The target is a bacterial DUF4347 domain-containing protein: MISLESPHMGLNDPRAPATIQMWNTWNVSLTETPDHITRWVAEVARGAPSEKLKHVVFSCHGNASYLQMGQGIDRSHTNLFSRWAGKVEKIWFRACLVGFIRNPGAPITGDGNLFCSEIAKAAQCYVVVSTELQVEFSGRVLPYGQLDTFEGLVLSYGPSGDITWSYRYPSTYQRNPSNLRSWTRNPD

The starting design is a 63-residue minibinder: YIDVDLFKKIRELIEDVDDLDEAKKMVRERFGNTESLEIIIRDDEPAEELVKIAQNYEGLELY

Structure prediction before any mutation:
């Protein structure tokens, strides 16, 4: 489990198997637009202590460069995250494959590396994401202020849009627990 | 996310299929109308990754 320091905001898509609980928790309607989602998070930040959220967490389904949150967020929406500049310190994508890096020569429009880099730069904050599948029990409700550990190759992007660290976490879809790396190596 | 029960059904469908293209076809045919999974299985590189992991899956119960 990863414990986050408040104030934190959680965005739950009701289609996802896991529900997160944060200082401010929003169960996002399937009809929500990227415009409204990004504006509302900024408003929540304004109402937070010191007018800043330390963490914003997306809990949803995903694919390379795609968050199934409301109507969906992709690379055509990454500029909207500029509304978070100075208001959010770190973003977490709890979703499959959002950071998936395409093979050389594949179309870059669906490249997870570019998606995450653009968001981190627009929001002027850190983005933590997995490049791989995230598996969870349906109907799981996580404890207040906590996330499950990530699975597979995890990347952090900084405010410049550059990768600041990477780490390969054990996958829950692997059977052998003795292959687990330290779950506490993630800075948070 | 992929929920555990859906992932298990994918594994059961393809665990004995030794041709990658056939496994992808079977997953797309059976689960093509599952909106959350559809976003992965229509995309060839992610669909391939899903199939490979599901065929070699061991640790679902650890979650």
């Amino acid at each position: 489990m990863i414990s986050l320091e408040s104030p934190h905001m959680g965005l739950n898509d009701p289609r996802a198997p896991a529900t997160i609980q944060m200082w401010n928790t929003w169960n996002v309607s399937l009809t929500e637009t990227p415009d409204h989602i990004t504006r509302w998070v900024a408003e929540v930040a304004r109402g937070a202590p010191s007018e800043k959220l330390k963490h914003v967490v997306f809990s949803c389904h995903g694919n390379a460069s795609y968050l199934q949150m409301g109507q969906g967020i992709d690379r055509s929406h990454t500029n909207l995250f500029s509304r978070w500049a100075g208001k959010v310190e770190k973003i977490w994508f709890r979703a499959c494959l959002v950071g998936f890096i395409r093979n050389p020569g594949a179309p870059i429009t669906g490249d997870g590396n570019l998606f995450c880099s653009e968001i981190a730069k627009a929001a002027q904050c850190y983005v933590v994401v997995s490049t791989e599948l995230q598996v969870e029990f349906s109907g799981r409700v996580l404890p207040y202020g906590q996330l499950d550990t990530f699975e597979g190759l995890v990347l952090s992007y900084g405010p410049s849009g550059d990768i600041t660290w990477s780490y390969r976490y054990p996958s829950t879809y692997q059977r052998n627990p003795s292959n687990l790396r330290s779950w506490t190596r993630n800075p948070d | 996310y992929i929920d555990v029960d859906l992932f298990k059904k994918i594994r059961e469908l393809i665990e004995d299929v030794d041709d990658l293209d056939e496994a992808k076809k079977m997953v797309r045919e059976r689960f093509g109308n599952t909106e959350s999974l559809e976003i992965i299985i229509r995309d060839d590189e992610p669909a391939e990754e899903l199939v490979k992991i599901a065929q070699n899956y061991e640790g679902l119960e650890l979650y």

The site consists mostly of loops. The binder's N-terminus lies along target residues L133 to F137, a binder loop covers target H61 to N63, and the binder's third helix runs from target F100 toward Y173. Every structure and every effect on binding described here comes from computation, with nothing measured at the bench. Each trial mutates the best design so far, called the reference, which is initially the starting design.

Problem 1. Binder I53, in the third helix, rests against target L133 and Y173. What does I53K do?

Solution. Predicted affinity falls sharply, and the mutation is dropped. No reliable bound arrangement emerges. In this setting, lysine apparently fails to make up for isoleucine's nonpolar packing.

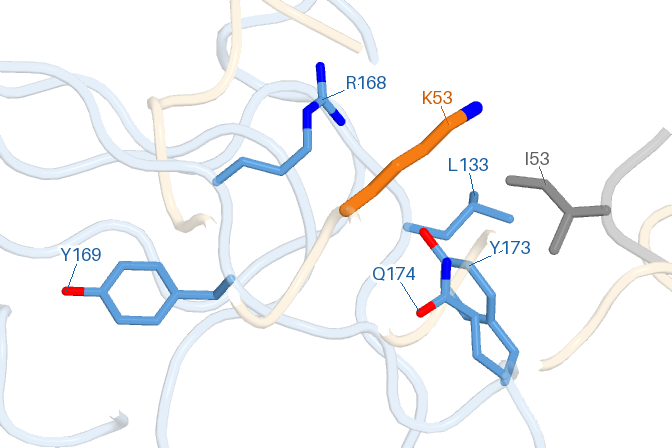
I53K laid onto the reference pose near target L133 and Y173, with the old side chain gray, the new one orange and target residues blue. Here and below, any dashes link polar atoms that lie close in one sampled model; the text follows the consensus of the predictions, so the two can differ.

Problem 2. At the binder's N-terminus, Y1 lies against target P17, A18, R94, Q134 and E136 and hydrogen-bonds to R94, while its backbone bonds to C60 and H61. How does Y1M fare?

Solution. It brings a large predicted loss, and the binder cannot be placed with confidence. Methionine lacks both the ring and the hydroxyl, either of which may matter here.

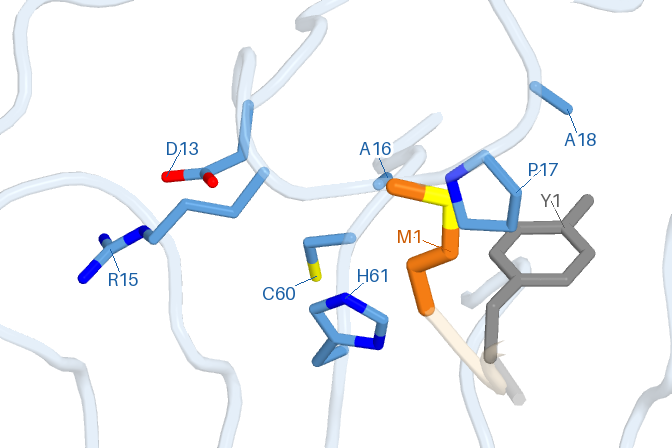
Y1M laid onto the reference pose near target P17, A18, C60 and H61.

Problem 3. Binder D43 hydrogen-bonds to target N63 and pairs with R102. Binder P46 touches target N63 and F100, and the binder's C-terminal Y63 meets target V135, F137, E151 and T172. What follows from D43N, P46M and Y63T together?

Solution. The variant is predicted to bind far more weakly, with no dependable pose. The lost charge, the longer side chain at 46 and the missing ring are all possible causes.

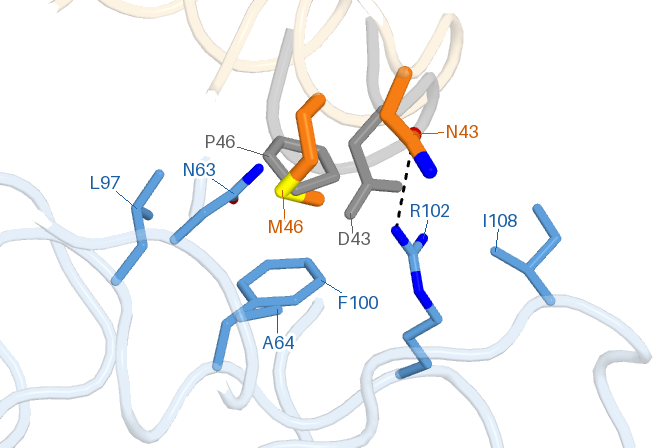
P46M and D43N beside target N63, L97, F100 and R102.

Problem 4. In the binder's loop, S36 touches target H61, and I40 touches target N63 and L97. Binder P46 sits against target N63 and F100. What about S36N, I40D and P46I?

Solution. This set is predicted to be very harmful, and its placement is uncertain. Putting a carboxylate beside nonpolar target L97 could be costly, but that mutation is not tested alone.

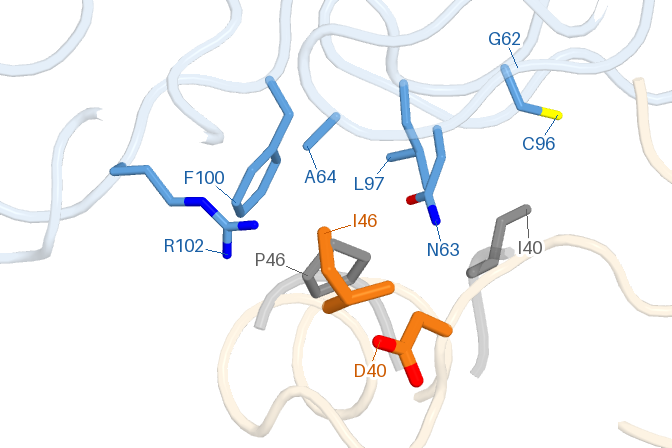
P46I and I40D with target N63, C96, L97 and F100.

Problem 5. Binder V4, in the first helix, contacts target V135, E136 and F137. Binder I53 contacts target L133 and Y173, and binder E58 forms a salt bridge with target R175. How do V4A, I53A and E58D affect binding?

Solution. Together they are predicted to weaken it greatly, leaving no trustworthy complex. All three shorten a side chain, so they may leave gaps at the interface.

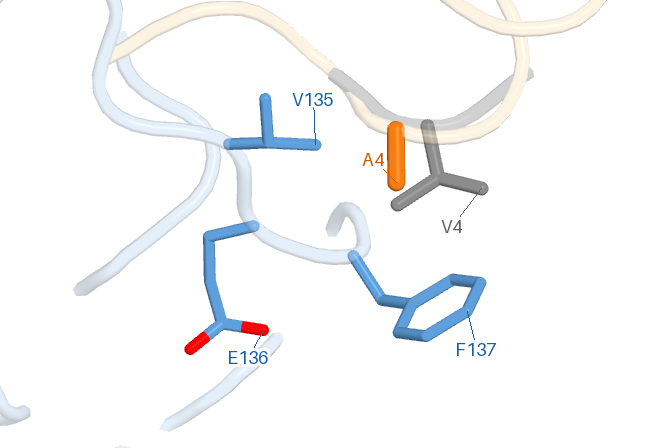
V4A next to target V135, E136 and F137.

Problem 6. Binder I2 leans on target L133 and makes backbone hydrogen bonds with Q134 and E136. Binder loop residues E35 and S36 meet target R15 and H61, respectively. What comes of I2Y, E35I and S36N?

Solution. Predicted affinity falls steeply, and the starting design remains the reference. Without a reliable pose, crowding at position 2 and loss of the salt bridge to target R15 are only guesses.

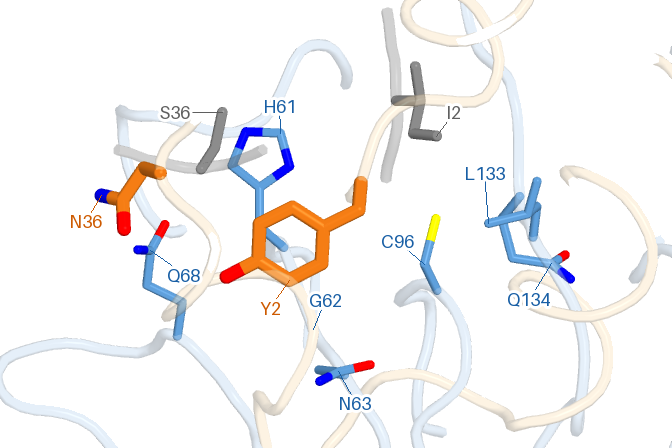
I2Y and S36N laid onto the reference pose near target H61, L133 and Q134.

Problem 7. Binder P46 contacts target N63 and F100, binder I53 contacts target L133 and Y173, and L62 in the binder's tail contacts target P177. What do P46A, I53K and L62P do together?

Solution. They give a large predicted gain, and this variant becomes the reference. K53 keeps contact with target L133 and forms a salt bridge with E151. A46 only grazes target N63 and L97, as P62 does F137. Binder I40 and L50 gain packing on target C96 and L133, respectively, while binder F7 leaves target Y173 and binder Y63 leaves T172.

Lysine can lay its hydrocarbon stem on a leucine while its charged tip reaches a glutamate. Since I53K alone is a predicted loss, one or both accompanying mutations probably allow that fit.

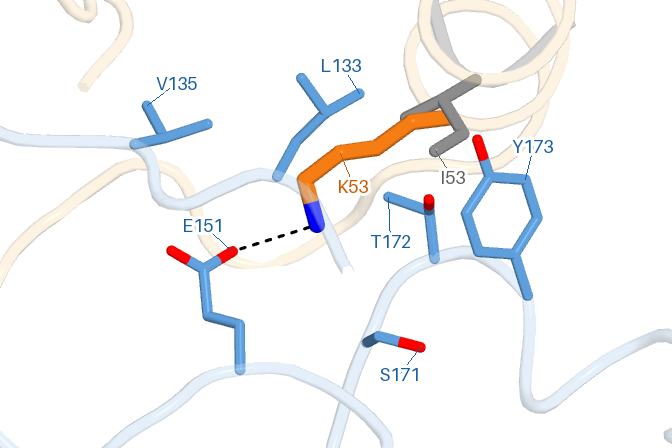
I53K among target L133, V135, E151 and Y173.

Problem 8. Binder Y1 contacts target P17, R94, Q134 and E136. Binder I39 covers target H61, G62 and Y66, and N56 in the third helix just brushes target T172. What is the effect of Y1M, I39L and N56R?

Solution. The design is predicted to bind much more weakly, and its pose shifts. M1 keeps similar neighbours but loses the hydrogen bond to target R94. L39 trades target H61 and G62 for Q68, and R56 finds no lasting partner. Y1M is a suspect given trial 2, although the others may contribute.

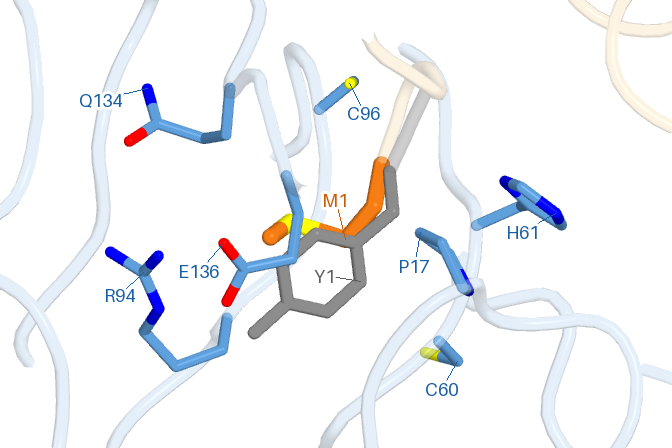
Y1M with target P17, R94, Q134 and E136.

Problem 9. Binder D3, just before the first helix, hydrogen-bonds to the backbone of target S138. What happens with D3V?

Solution. It is predicted to be strongly harmful, and no convincing pose is found. Valine's side chain cannot accept a hydrogen bond, which suggests that this polar link helps secure the binder's N-terminus.

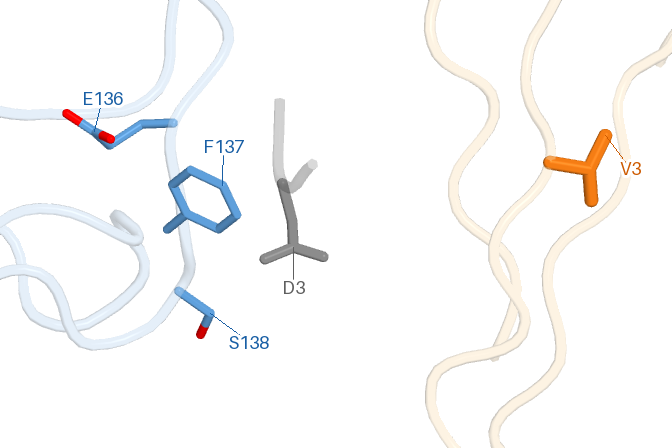
D3V laid onto the reference pose beside target E136, F137 and S138.

Problem 10. Binder E45, early in the third helix, lies against target F100, forms a salt bridge with R102 and hydrogen-bonds to N103. How does E45A compare?

Solution. The predicted loss is large, and the bound arrangement becomes uncertain. Alanine has neither glutamate's reach nor its charge, so it probably lets go of this target loop.

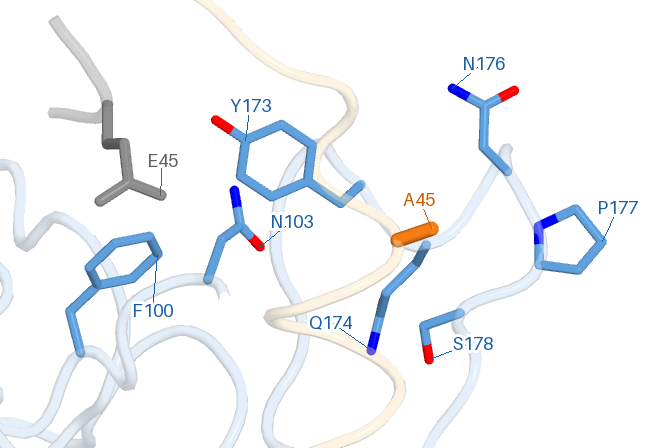
E45A laid onto the reference pose, with target F100 and N103 among the residues drawn.

Problem 11. Binder A47, also in the third helix, has no consistent contact with the target. What does A47I change?

Solution. Predicted affinity rises, and A47I joins the reference. I47 makes no steady target contact either. Elsewhere, binder I39 gains target Q68, binder I40 exchanges target C96 for N63, and K53 hydrogen-bonds to the backbone of target L133. The effect seems indirect, perhaps through packing within the binder.

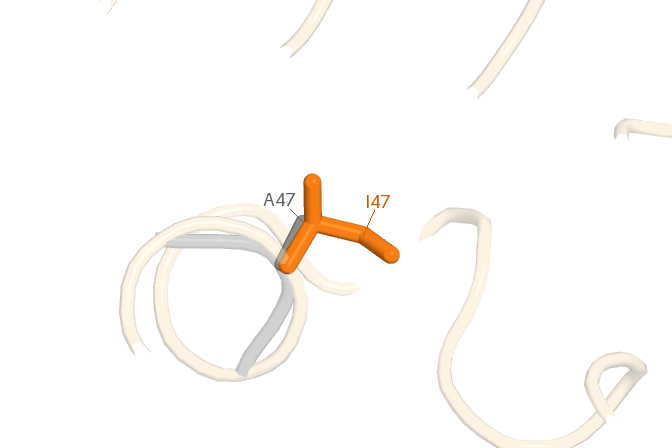
A47I, with no target residue close enough to be drawn.

Problem 12. In the binder's tail, Y57 rests on target V135 and T172 and hydrogen-bonds to E151 and the backbone of Y173. Where does Y57E lead?

Solution. It is predicted to weaken binding severely, with no well-defined pose. Glutamate removes the aromatic surface and would bring negative charge near target E151, and both changes plausibly hurt.

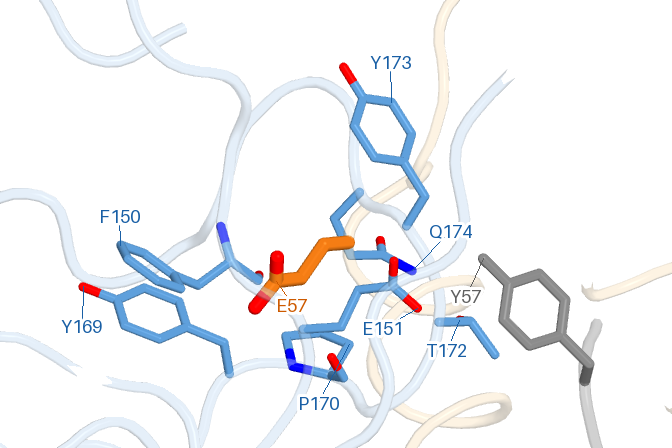
Y57E laid onto the reference pose near target E151, T172 and Y173.

Problem 13. Binder Y1 contacts target P17, S59, R94, Q134 and E136. Binder E58 now only skims target T172, and binder Y63 lies against target R175. What results from Y1M, E58D and Y63Q?

Solution. Predicted affinity falls, though less steeply than in the earlier losses. M1 gives up target S59, Q134 and the hydrogen bond to R94. D58 still skims T172, while Q63 leaves R175 for faint contact with target R140 and D148. The result fits a preference for tyrosine at position 1 without isolating it.

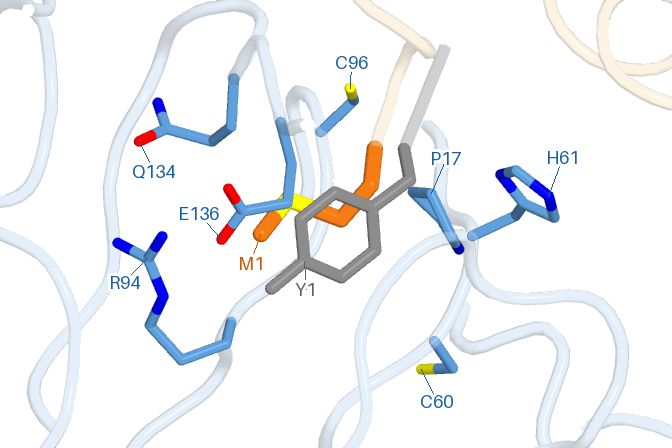
Y1M surrounded by target P17, H61, R94, Q134 and E136.

Problem 14. Binder Y1 occupies the same niche, hydrogen-bonded to target R94. Binder S36 lightly touches target H61, and binder E61 brushes target F137 and Y173. How do Y1L, S36A and E61G fare?

Solution. They produce a large predicted loss, with no credible placement. Leucine, like methionine, cannot supply tyrosine's ring or hydroxyl, although the two other loop mutations may share the blame.

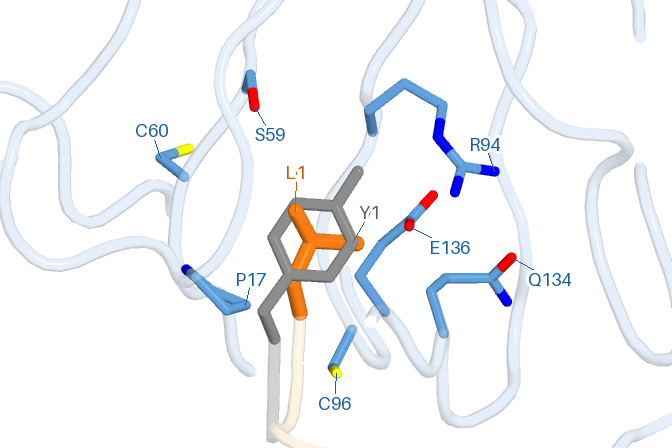
Y1L near target P17, S59, R94, Q134 and E136.

Problem 15. Binder A46 makes only glancing contact with target N63 and L97. What happens when A46P restores the starting residue?

Solution. Predicted affinity falls sharply, so alanine stays. P46 settles against target L97, but binder Y1 loses target S59, D3 loses a hydrogen bond to target S138, and K53 loses its bond to the L133 backbone. This reversal isolates the value of alanine in the reference. Proline's rigid ring may alter how the helix sits, disturbing distant contacts.

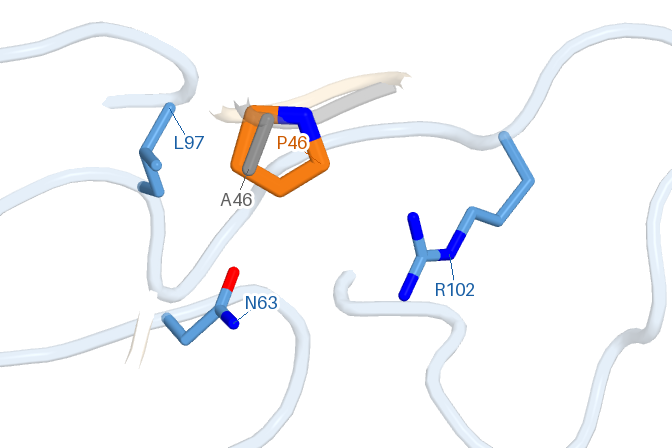
A46P beside target N63, L97 and R102.

The best design is that of trial 11, which carries P46A, A47I, I53K and L62P. Its modelled interface is confident, and it is predicted to bind far more tightly than the starting design.

Its sequence is: YIDVDLFKKIRELIEDVDDLDEAKKMVRERFGNTESLEIIIRDDEAIEELVKKAQNYEGLEPY

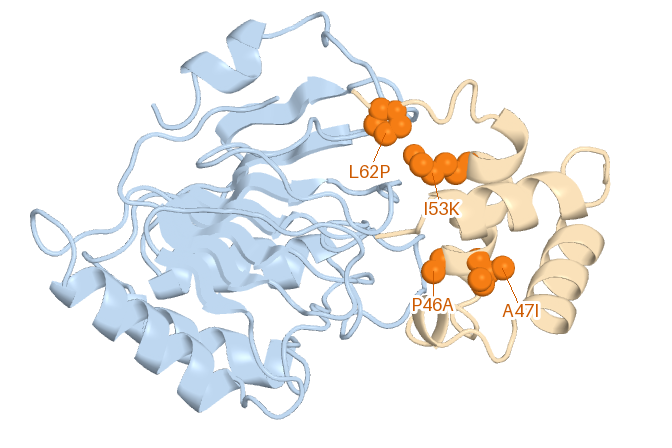
The whole final complex, with the target pale blue, the binder pale orange and side chains that differ from the start shown as orange spheres.

What, then, does this target want? At the binder's N-terminus, the predictions favor tyrosine at 1, packed against and hydrogen-bonded to target R94, and aspartate at 3 for target S138. Binder I2 and V4 pair with the target backbone and add nonpolar packing, while I39 and I40 cover the region around target N63, though these four are tested only in combinations.

Further along the binder, the predictions favor glutamate at 45 for target R102 and N103, alanine at 46, isoleucine at 47, and tyrosine at 57 beside target E151. Lysine at 53 spans target L133 and E151, but appears in a predicted gain only alongside P46A and L62P. The changes to avoid, by these predictions, are aliphatic replacements for Y1, removal of the carboxylates at 3 and 45, an acid at 57, and proline at 46 once K53 is in place.